Designing a nanobody against a ribbon-helix-helix protein

The target is a ribbon-helix-helix domain-containing protein from Ignavibacteriota: MIKKIITTVLDPEVKDKLYKYSQENYIPAGKIVANSINEFNNSIKTNRDYKLKFNDFDRIKTETFNCSITEDLFKIVVELSTNLGISKRLLLREIITDFVTQKL

The starting nanobody, numbered sequentially along its chain: QVQLQESGGGLVQAGGSLRLSCAASGSSFPFNLMGWYRQAPGKLRELVAAINITGFKMYADSVKGRFTISRDNAKNTVYLQMNSLKAEDTAVYYCNALLANDDRAKRYWGQGTQVTVSS

In silico complex, binder last:
Amino acid sequence: MIKKIITTVLDPEVKDKLYKYSQENYIPAGKIVANSINEFNNSIKTNRDYKLKFNDFDRIKTETFNCSITEDLFKIVVELSTNLGISKRLLLREIITDFVTQKL
Amino acid sequence: QVQLQESGGGLVQAGGSLRLSCAASGSSFPFNLMGWYRQAPGKLRELVAAINITGFKMYADSVKGRFTISRDNAKNTVYLQMNSLKAEDTAVYYCNALLANDDRAKRYWGQGTQVTVSS
Repeated sequence: MIKKIITTVLDPEVKDKLYKYSQENYIPAGKIVANSINEFNNSIKTNRDYKLKFNDFDRIKTETFNCSITEDLFKIVVELSTNLGISKRLLLREIITDFVTQKL
Repeated sequence: QVQLQESGGGLVQAGGSLRLSCAASGSSFPFNLMGWYRQAPGKLRELVAAINITGFKMYADSVKGRFTISRDNAKNTVYLQMNSLKAEDTAVYYCNALLANDDRAKRYWGQGTQVTVSS
């Protein structure tokens, strides 16, 4: 299975919470990210949750975050970023931040 | 200083139409995403429609086929044509705009305009 590396930035507390959850539950970080992408995509498609409320994001005290996702998920990220008119980096920052703060 | 000015709200009978407008000032760049949200008393604010800079449109299922979003990039203005209005469309409608650059984003909100649909 071919994987794609994605890159974004996260607030340190979001990144810390993601890795803590990963360690405590024995779930690779990449799977947590995959779940976040799928959940966001489903909420857009079904209009159940209407999660187009992006957080205000600056660059103060951010940390780089990388992980591997499947090519199919990468294509979803590309399509969403194109439709929303924003970069993949910003889209991933929102998706991951929202998932970690609201679901974990 | 970005400001969003809504207009076009009011009272209308069920089955009627309204056209909302929202003009943005104070930005040298077009907004990546503009749209309309609405909030009825005691409910969460929900997306109604959004439109990106190239004209791609998104709608809540509850308004598809009845509402049409459009934008004029030269005027930095977004419009919502609301047809076949129902009592359940009664809410305060808020204009919203997203300005984004790389991994940074800032979202702006209007003051809101009341739409009331009576039978």

All structures and binding effects here are computational predictions, with no experimental measurements behind them.

What do the CDR3 mutations N101D+R107N do to the starting nanobody? Predicted binding is improved, and this variant becomes the reference. R107 hydrogen-bonds to the backbone of the target's L52, whereas the shorter N107 bonds to the backbone of target F54 and adds a bond to D56, keeping its own backbone link to that residue. Position 101 goes from no stable contact to grazing the target's S87 and L90. The new hydrogen bonds are a plausible cause, though neither mutation is tested alone.

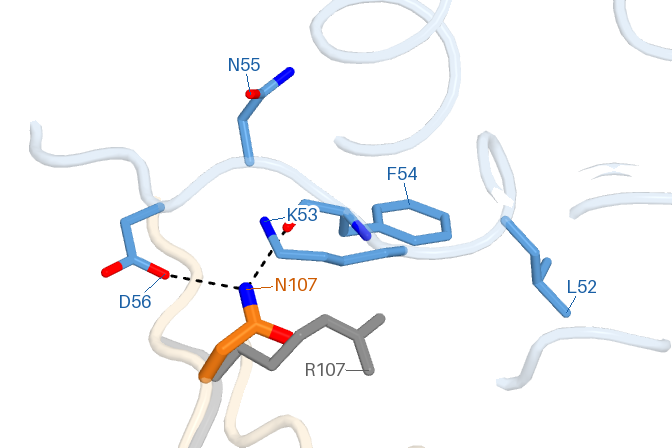
R107N beside target residues L52 to D56, with the old side chain gray, the new one orange and the target blue. Throughout, dashed lines are the polar contacts of just the one model drawn; the text follows the consensus of the predictions, so the two can differ.

How does F56I+L98I, in CDR2 and CDR3, compare? It underperforms the reference in silico. I56 still lies against the target's N83 and adds T82, while I98 meets target F54 as leucine does. Isoleucine branches close to the backbone and may fit less comfortably, but the contacts do not explain the decline.

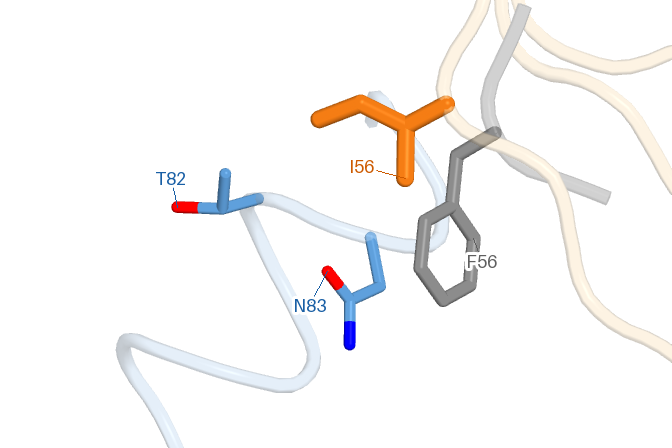
F56I with the target's T82 and N83.

What happens with A100F in CDR3? The predicted effect is strongly negative, and the complex cannot be modelled with confidence. A100 only brushes the target's I86 and L90. That light contact might look like spare room, but a phenyl ring probably crowds the target or the loop itself.

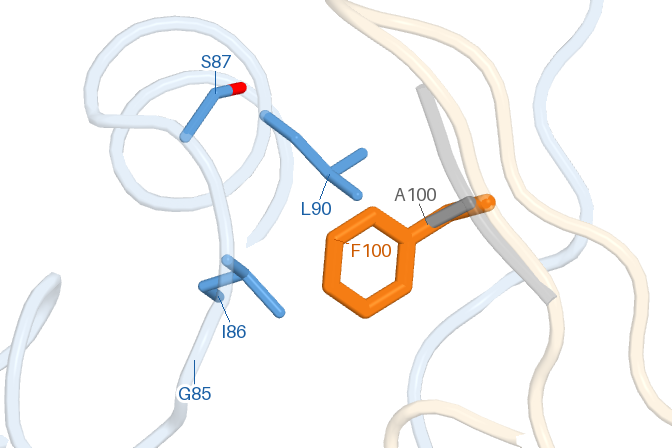
A100F with the target's G85, I86, S87 and L90.

And R104D+N107Y, both in CDR3? This variant is expected to be a much weaker binder, with no reliable placement on the target. R104 rests on the target's D58 and R59, so aspartate trades possible repulsion from one for possible repulsion from the other. Tyrosine removes the small amide that bonds to target F54 and D56. Either mutation could be responsible.

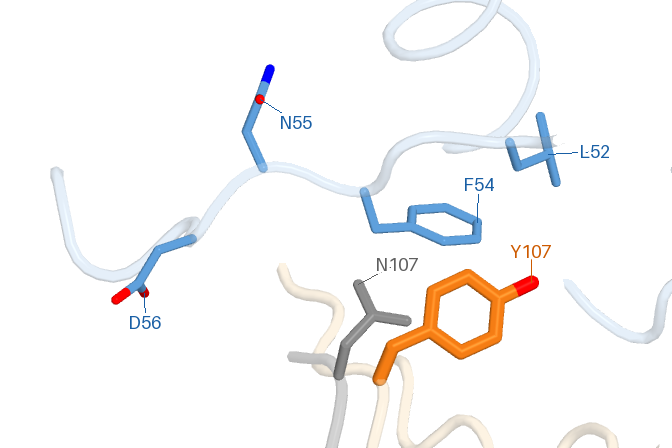
N107Y with the target's L52, F54, N55 and D56.

What does R104Y do by itself? Predicted binding is essentially unchanged, so the reference stays. Tyrosine keeps the contact with the target's R59 and removes the like charge beside it, but loses target D58. The two effects may cancel.

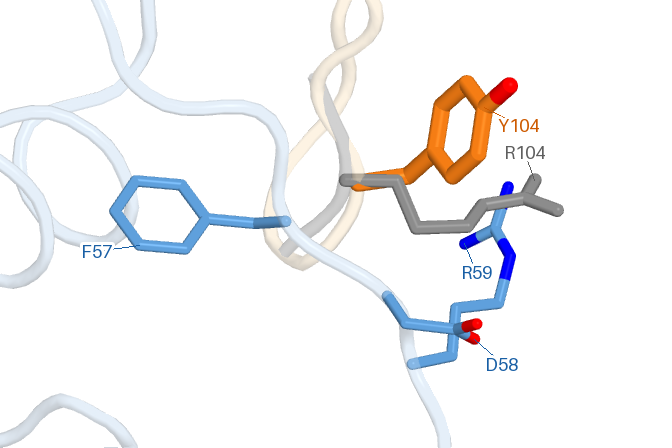
R104Y with the target's F57, D58 and R59.

What about D103E+K106R, which preserves both CDR3 charges? It comes out level with the reference by the score. E103 retains the packing on target V9, the salt bridge to R89 and the backbone bond to R93, while R106 pairs with target D56 just as lysine does. Charge seems to matter more here than exact shape.

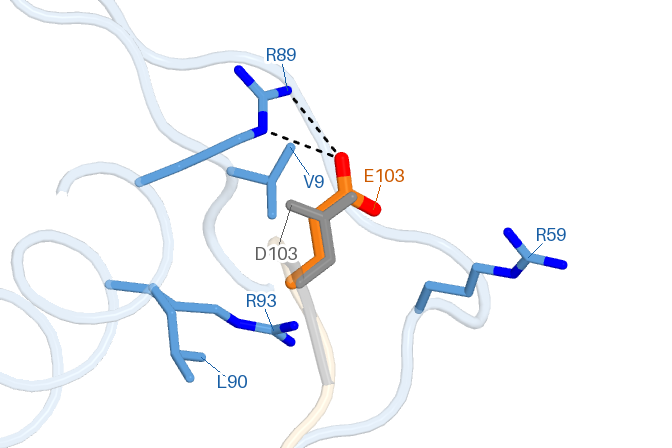
D103E with the target's V9, R59, R89, L90 and R93.

How does A105N fare, in the same loop? It is far inferior by the score. A105 forms a backbone-to-backbone hydrogen bond with the target's F57 and nestles against F57 and L90. Asparagine keeps that bond and adds another, but loses the packing on F57, and the binder's W109 leaves target K53. A larger, polar group seems ill suited to this snug hydrophobic spot.

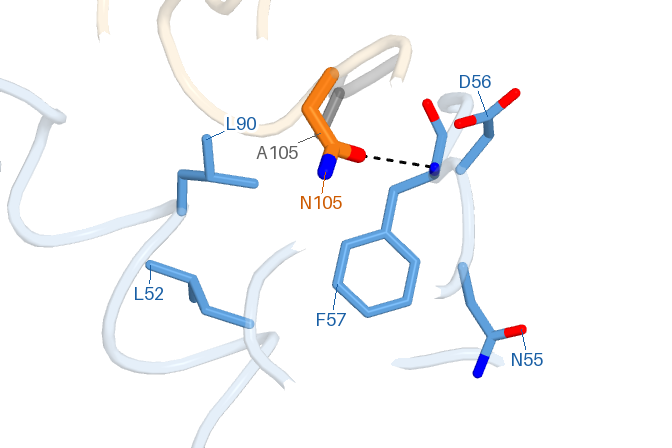
A105N with the target's L52, N55, D56, F57 and L90.

What follows from removing a CDR3 charge with D102A? The predicted effect is neutral, and the mutation is not kept. In this reference, D102 holds the target's L90 through a backbone bond. Alanine preserves it and adds a backbone bond to target S87, which suggests the main chain does the work.

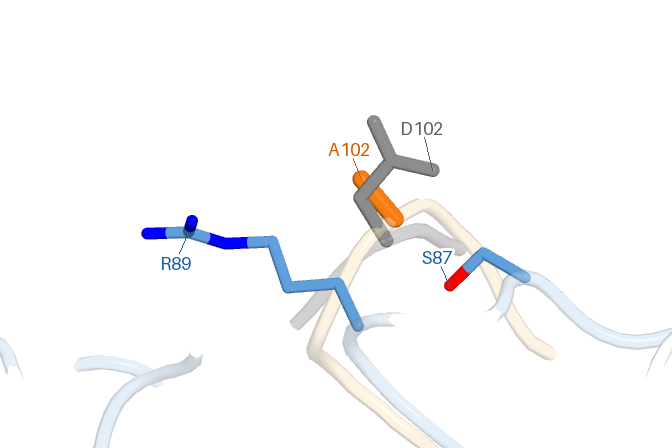
D102A with the target's S87 and R89.

What does N52S+N107Q do across CDR2 and CDR3? It performs about as well as the reference in silico and is set aside. N52 bonds to the backbone of the target's T82 and N83, while serine keeps only the N83 bond and settles against L84. Q107 gains packing on target K53 and F54 but loses the side-chain bond to D56. The result could reflect two neutral mutations or two opposing ones.

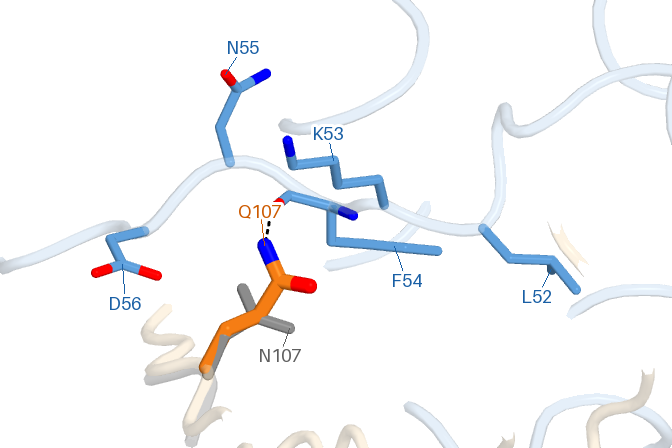
N107Q with target residues L52 to D56.

Where does L98Y+A105S leave CDR3? Predicted binding is reduced. Y98 keeps leucine's contact with the target's F54 and extends to I86. S105 adds hydrogen bonds to the backbone of target N55 and F57 but stops packing on F57, and binder W109 again leaves target K53. This echoes A105N, although the tyrosine may share the blame.

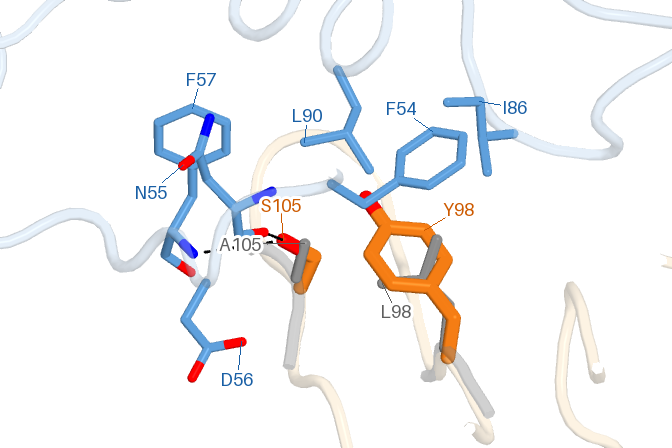
L98Y+A105S with the target's F54, N55, D56, F57, I86 and L90.

What is the effect of N32H+R104M, in CDR1 and CDR3? The variant is expected to be a weaker binder. N32 hydrogen-bonds to the backbone of the target's G85, which histidine merely skims. Methionine likewise exchanges arginine's packing on target D58 and R59 for glancing contacts. Both sites loosen, so the cost cannot be assigned to one.

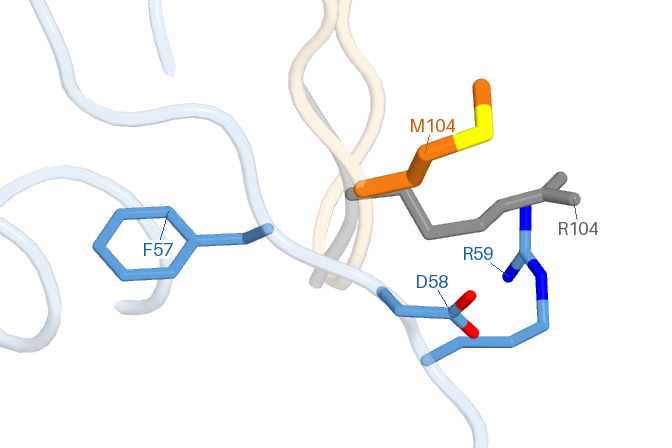
R104M with the target's F57, D58 and R59.

How about N32F alone? It is inferior to the reference by the score. A phenyl ring cannot hydrogen-bond to the target's G85 and hardly reaches it. Binder D102 gains salt bridges to target R59 and R89, apparently without making up the difference. Together with the histidine variant, this suggests that position 32 needs its small amide.

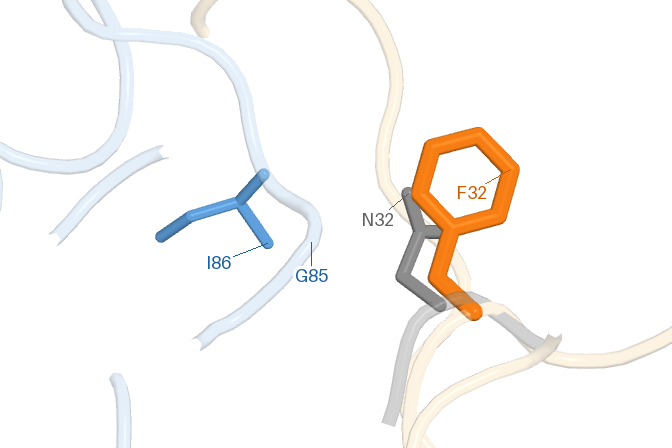
N32F with the target's G85 and I86.

What does Y59T change at the end of CDR2? Predicted binding stays about the same. The backbone of Y59 bonds to the target's N47, whereas threonine makes no lasting contact. That bond appears to contribute little, and the reference stands.

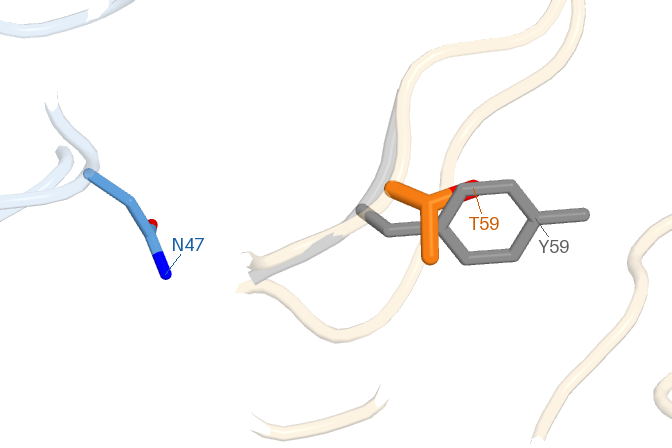
Y59T with the target's N47.

What about D102N in CDR3? It too matches the reference in silico and is not adopted. The backbone bond to the target's L90 survives the switch from acid to amide. As with alanine, the charge looks dispensable in this setting.

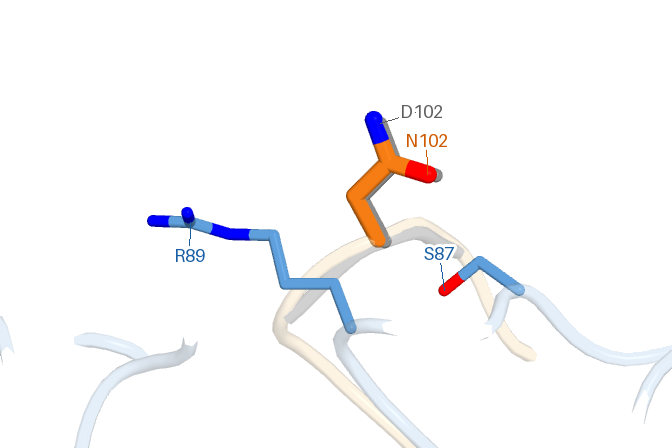
D102N with the target's S87 and R89.

How does A105V, a nonpolar substitution, turn out? Predicted binding is sharply reduced, and no trustworthy complex emerges. Valine should suit the target's F57 and L90 chemically, but its branch probably does not fit where the two backbones meet. Size, and not just polarity, seems to limit position 105.

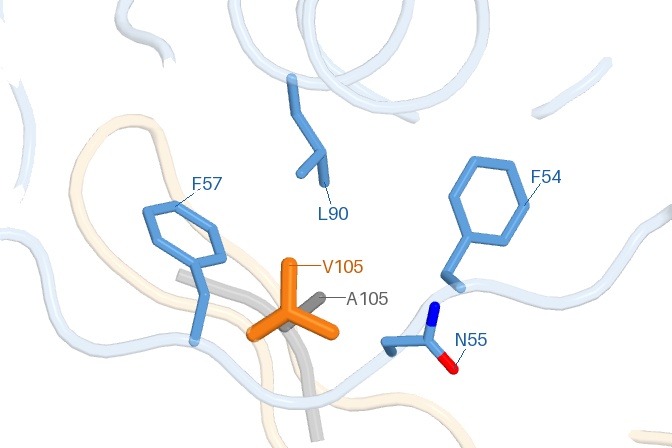
A105V with the target's F54, N55, F57 and L90.

What does N52S do without N107Q? It outperforms the reference in silico and takes its place, carrying N101D+R107N along. Serine again gives up the bond to the target's T82, keeps N83 and packs against L84. Nearby, binder T54 gains a bond to the backbone of target N83, while binder N32 and L33 pick up target I86 and F54, respectively. The smaller residue may let CDR1 and CDR2 sit closer, and N107Q probably masked that benefit earlier.

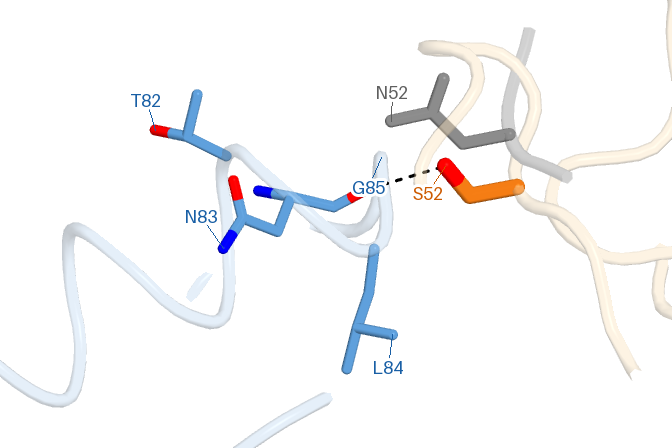
N52S with target residues T82 to G85.

How does R104Y behave in this new reference? The predicted effect is again neutral, so arginine stays. Tyrosine still keeps the target's R59 and loses D58. Binder D102 drops its salt bridges to target R59 and R89 while binder D101 forms one with R59, suggesting that these charge pairs can rearrange at little cost.

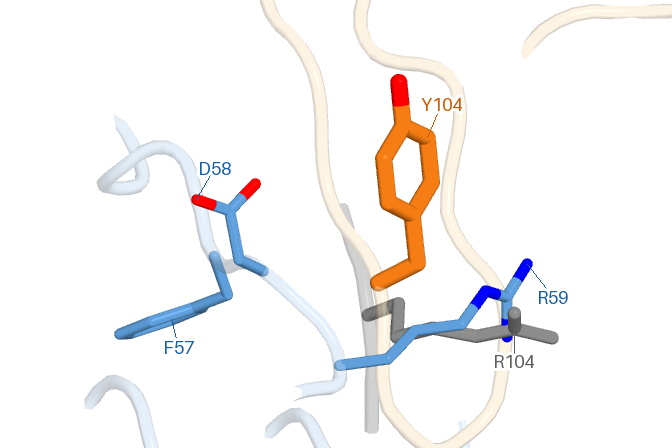
R104Y with the target's F57, D58 and R59.

What does T54N do in CDR2? It is on a par with the reference by the score and is not retained. Threonine bonds to the backbone of the target's N83, and asparagine bonds to that of T82 instead. One polar contact replaces another, apparently an even trade.

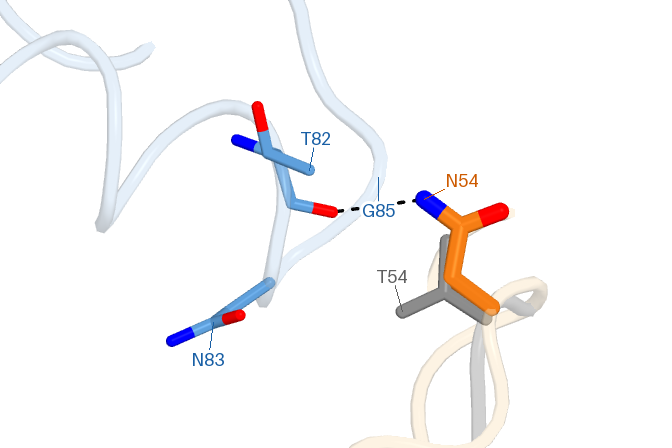
T54N with the target's T82, N83 and G85.

And what about A105K in CDR3? It underperforms by a wide margin in silico. Lysine keeps alanine's contacts and adds bonds to the backbone of the target's K53 and N55, packing on D56 and F57, and a salt bridge to E94. However, binder L33 and L98 both lose target F54. The long side chain probably forces the surrounding interface to shift, at a cost its new contacts cannot cover.

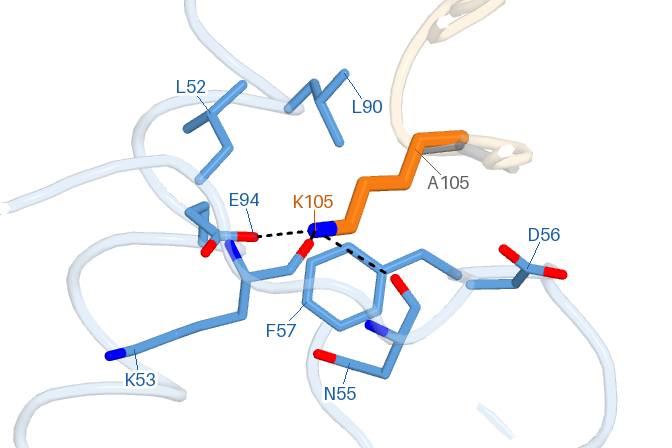
A105K with the target's L52, K53, N55, D56, F57, L90 and E94.

The best design overall is N52S+N101D+R107N, which has a confidently modelled interface and is expected to be a much stronger binder than the starting nanobody.

Its sequence is: QVQLQESGGGLVQAGGSLRLSCAASGSSFPFNLMGWYRQAPGKLRELVAAISITGFKMYADSVKGRFTISRDNAKNTVYLQMNSLKAEDTAVYYCNALLADDDRAKNYWGQGTQVTVSS

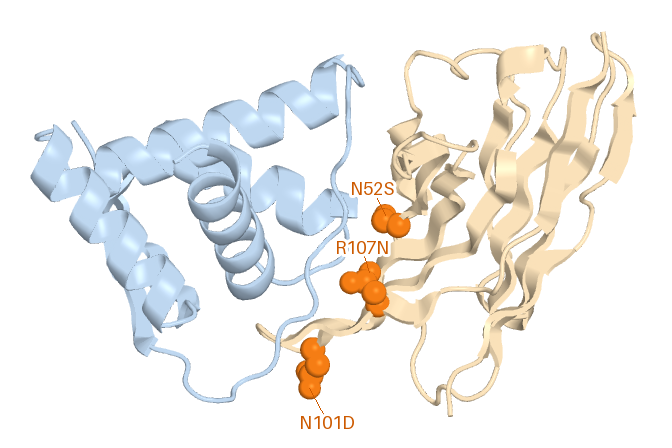
The whole final complex, with the target pale blue, the binder pale orange and the side chains that differ from the start as orange spheres.

For this target, the predictions favor a CDR3 that lies close along the target loop from F54 to R59. Binder position 105 needs alanine, with its backbone bonded to target F57 and its methyl group against L90. Asparagine suits position 107, where it bonds to target F54 and D56. An acid at 103 pairs with target R89 and a base at 106 with target D56, and a conservative swap of both is tolerated. Binder positions 59, 102 and 104 allow some variation.

Along the target's T82 to G85, the predictions favor small polar side chains that bond to the backbone: asparagine at binder position 32, serine at 52, and threonine or asparagine at 54. Around them, binder F56 and M58 cover target I44 and L84, while L33 and L98 rest on target F54. The changes to avoid are anything larger than alanine at 105, a bulky ring at 100 and aromatic residues at 32. Extra contacts alone do not improve predicted binding when they appear to come at the expense of a close fit.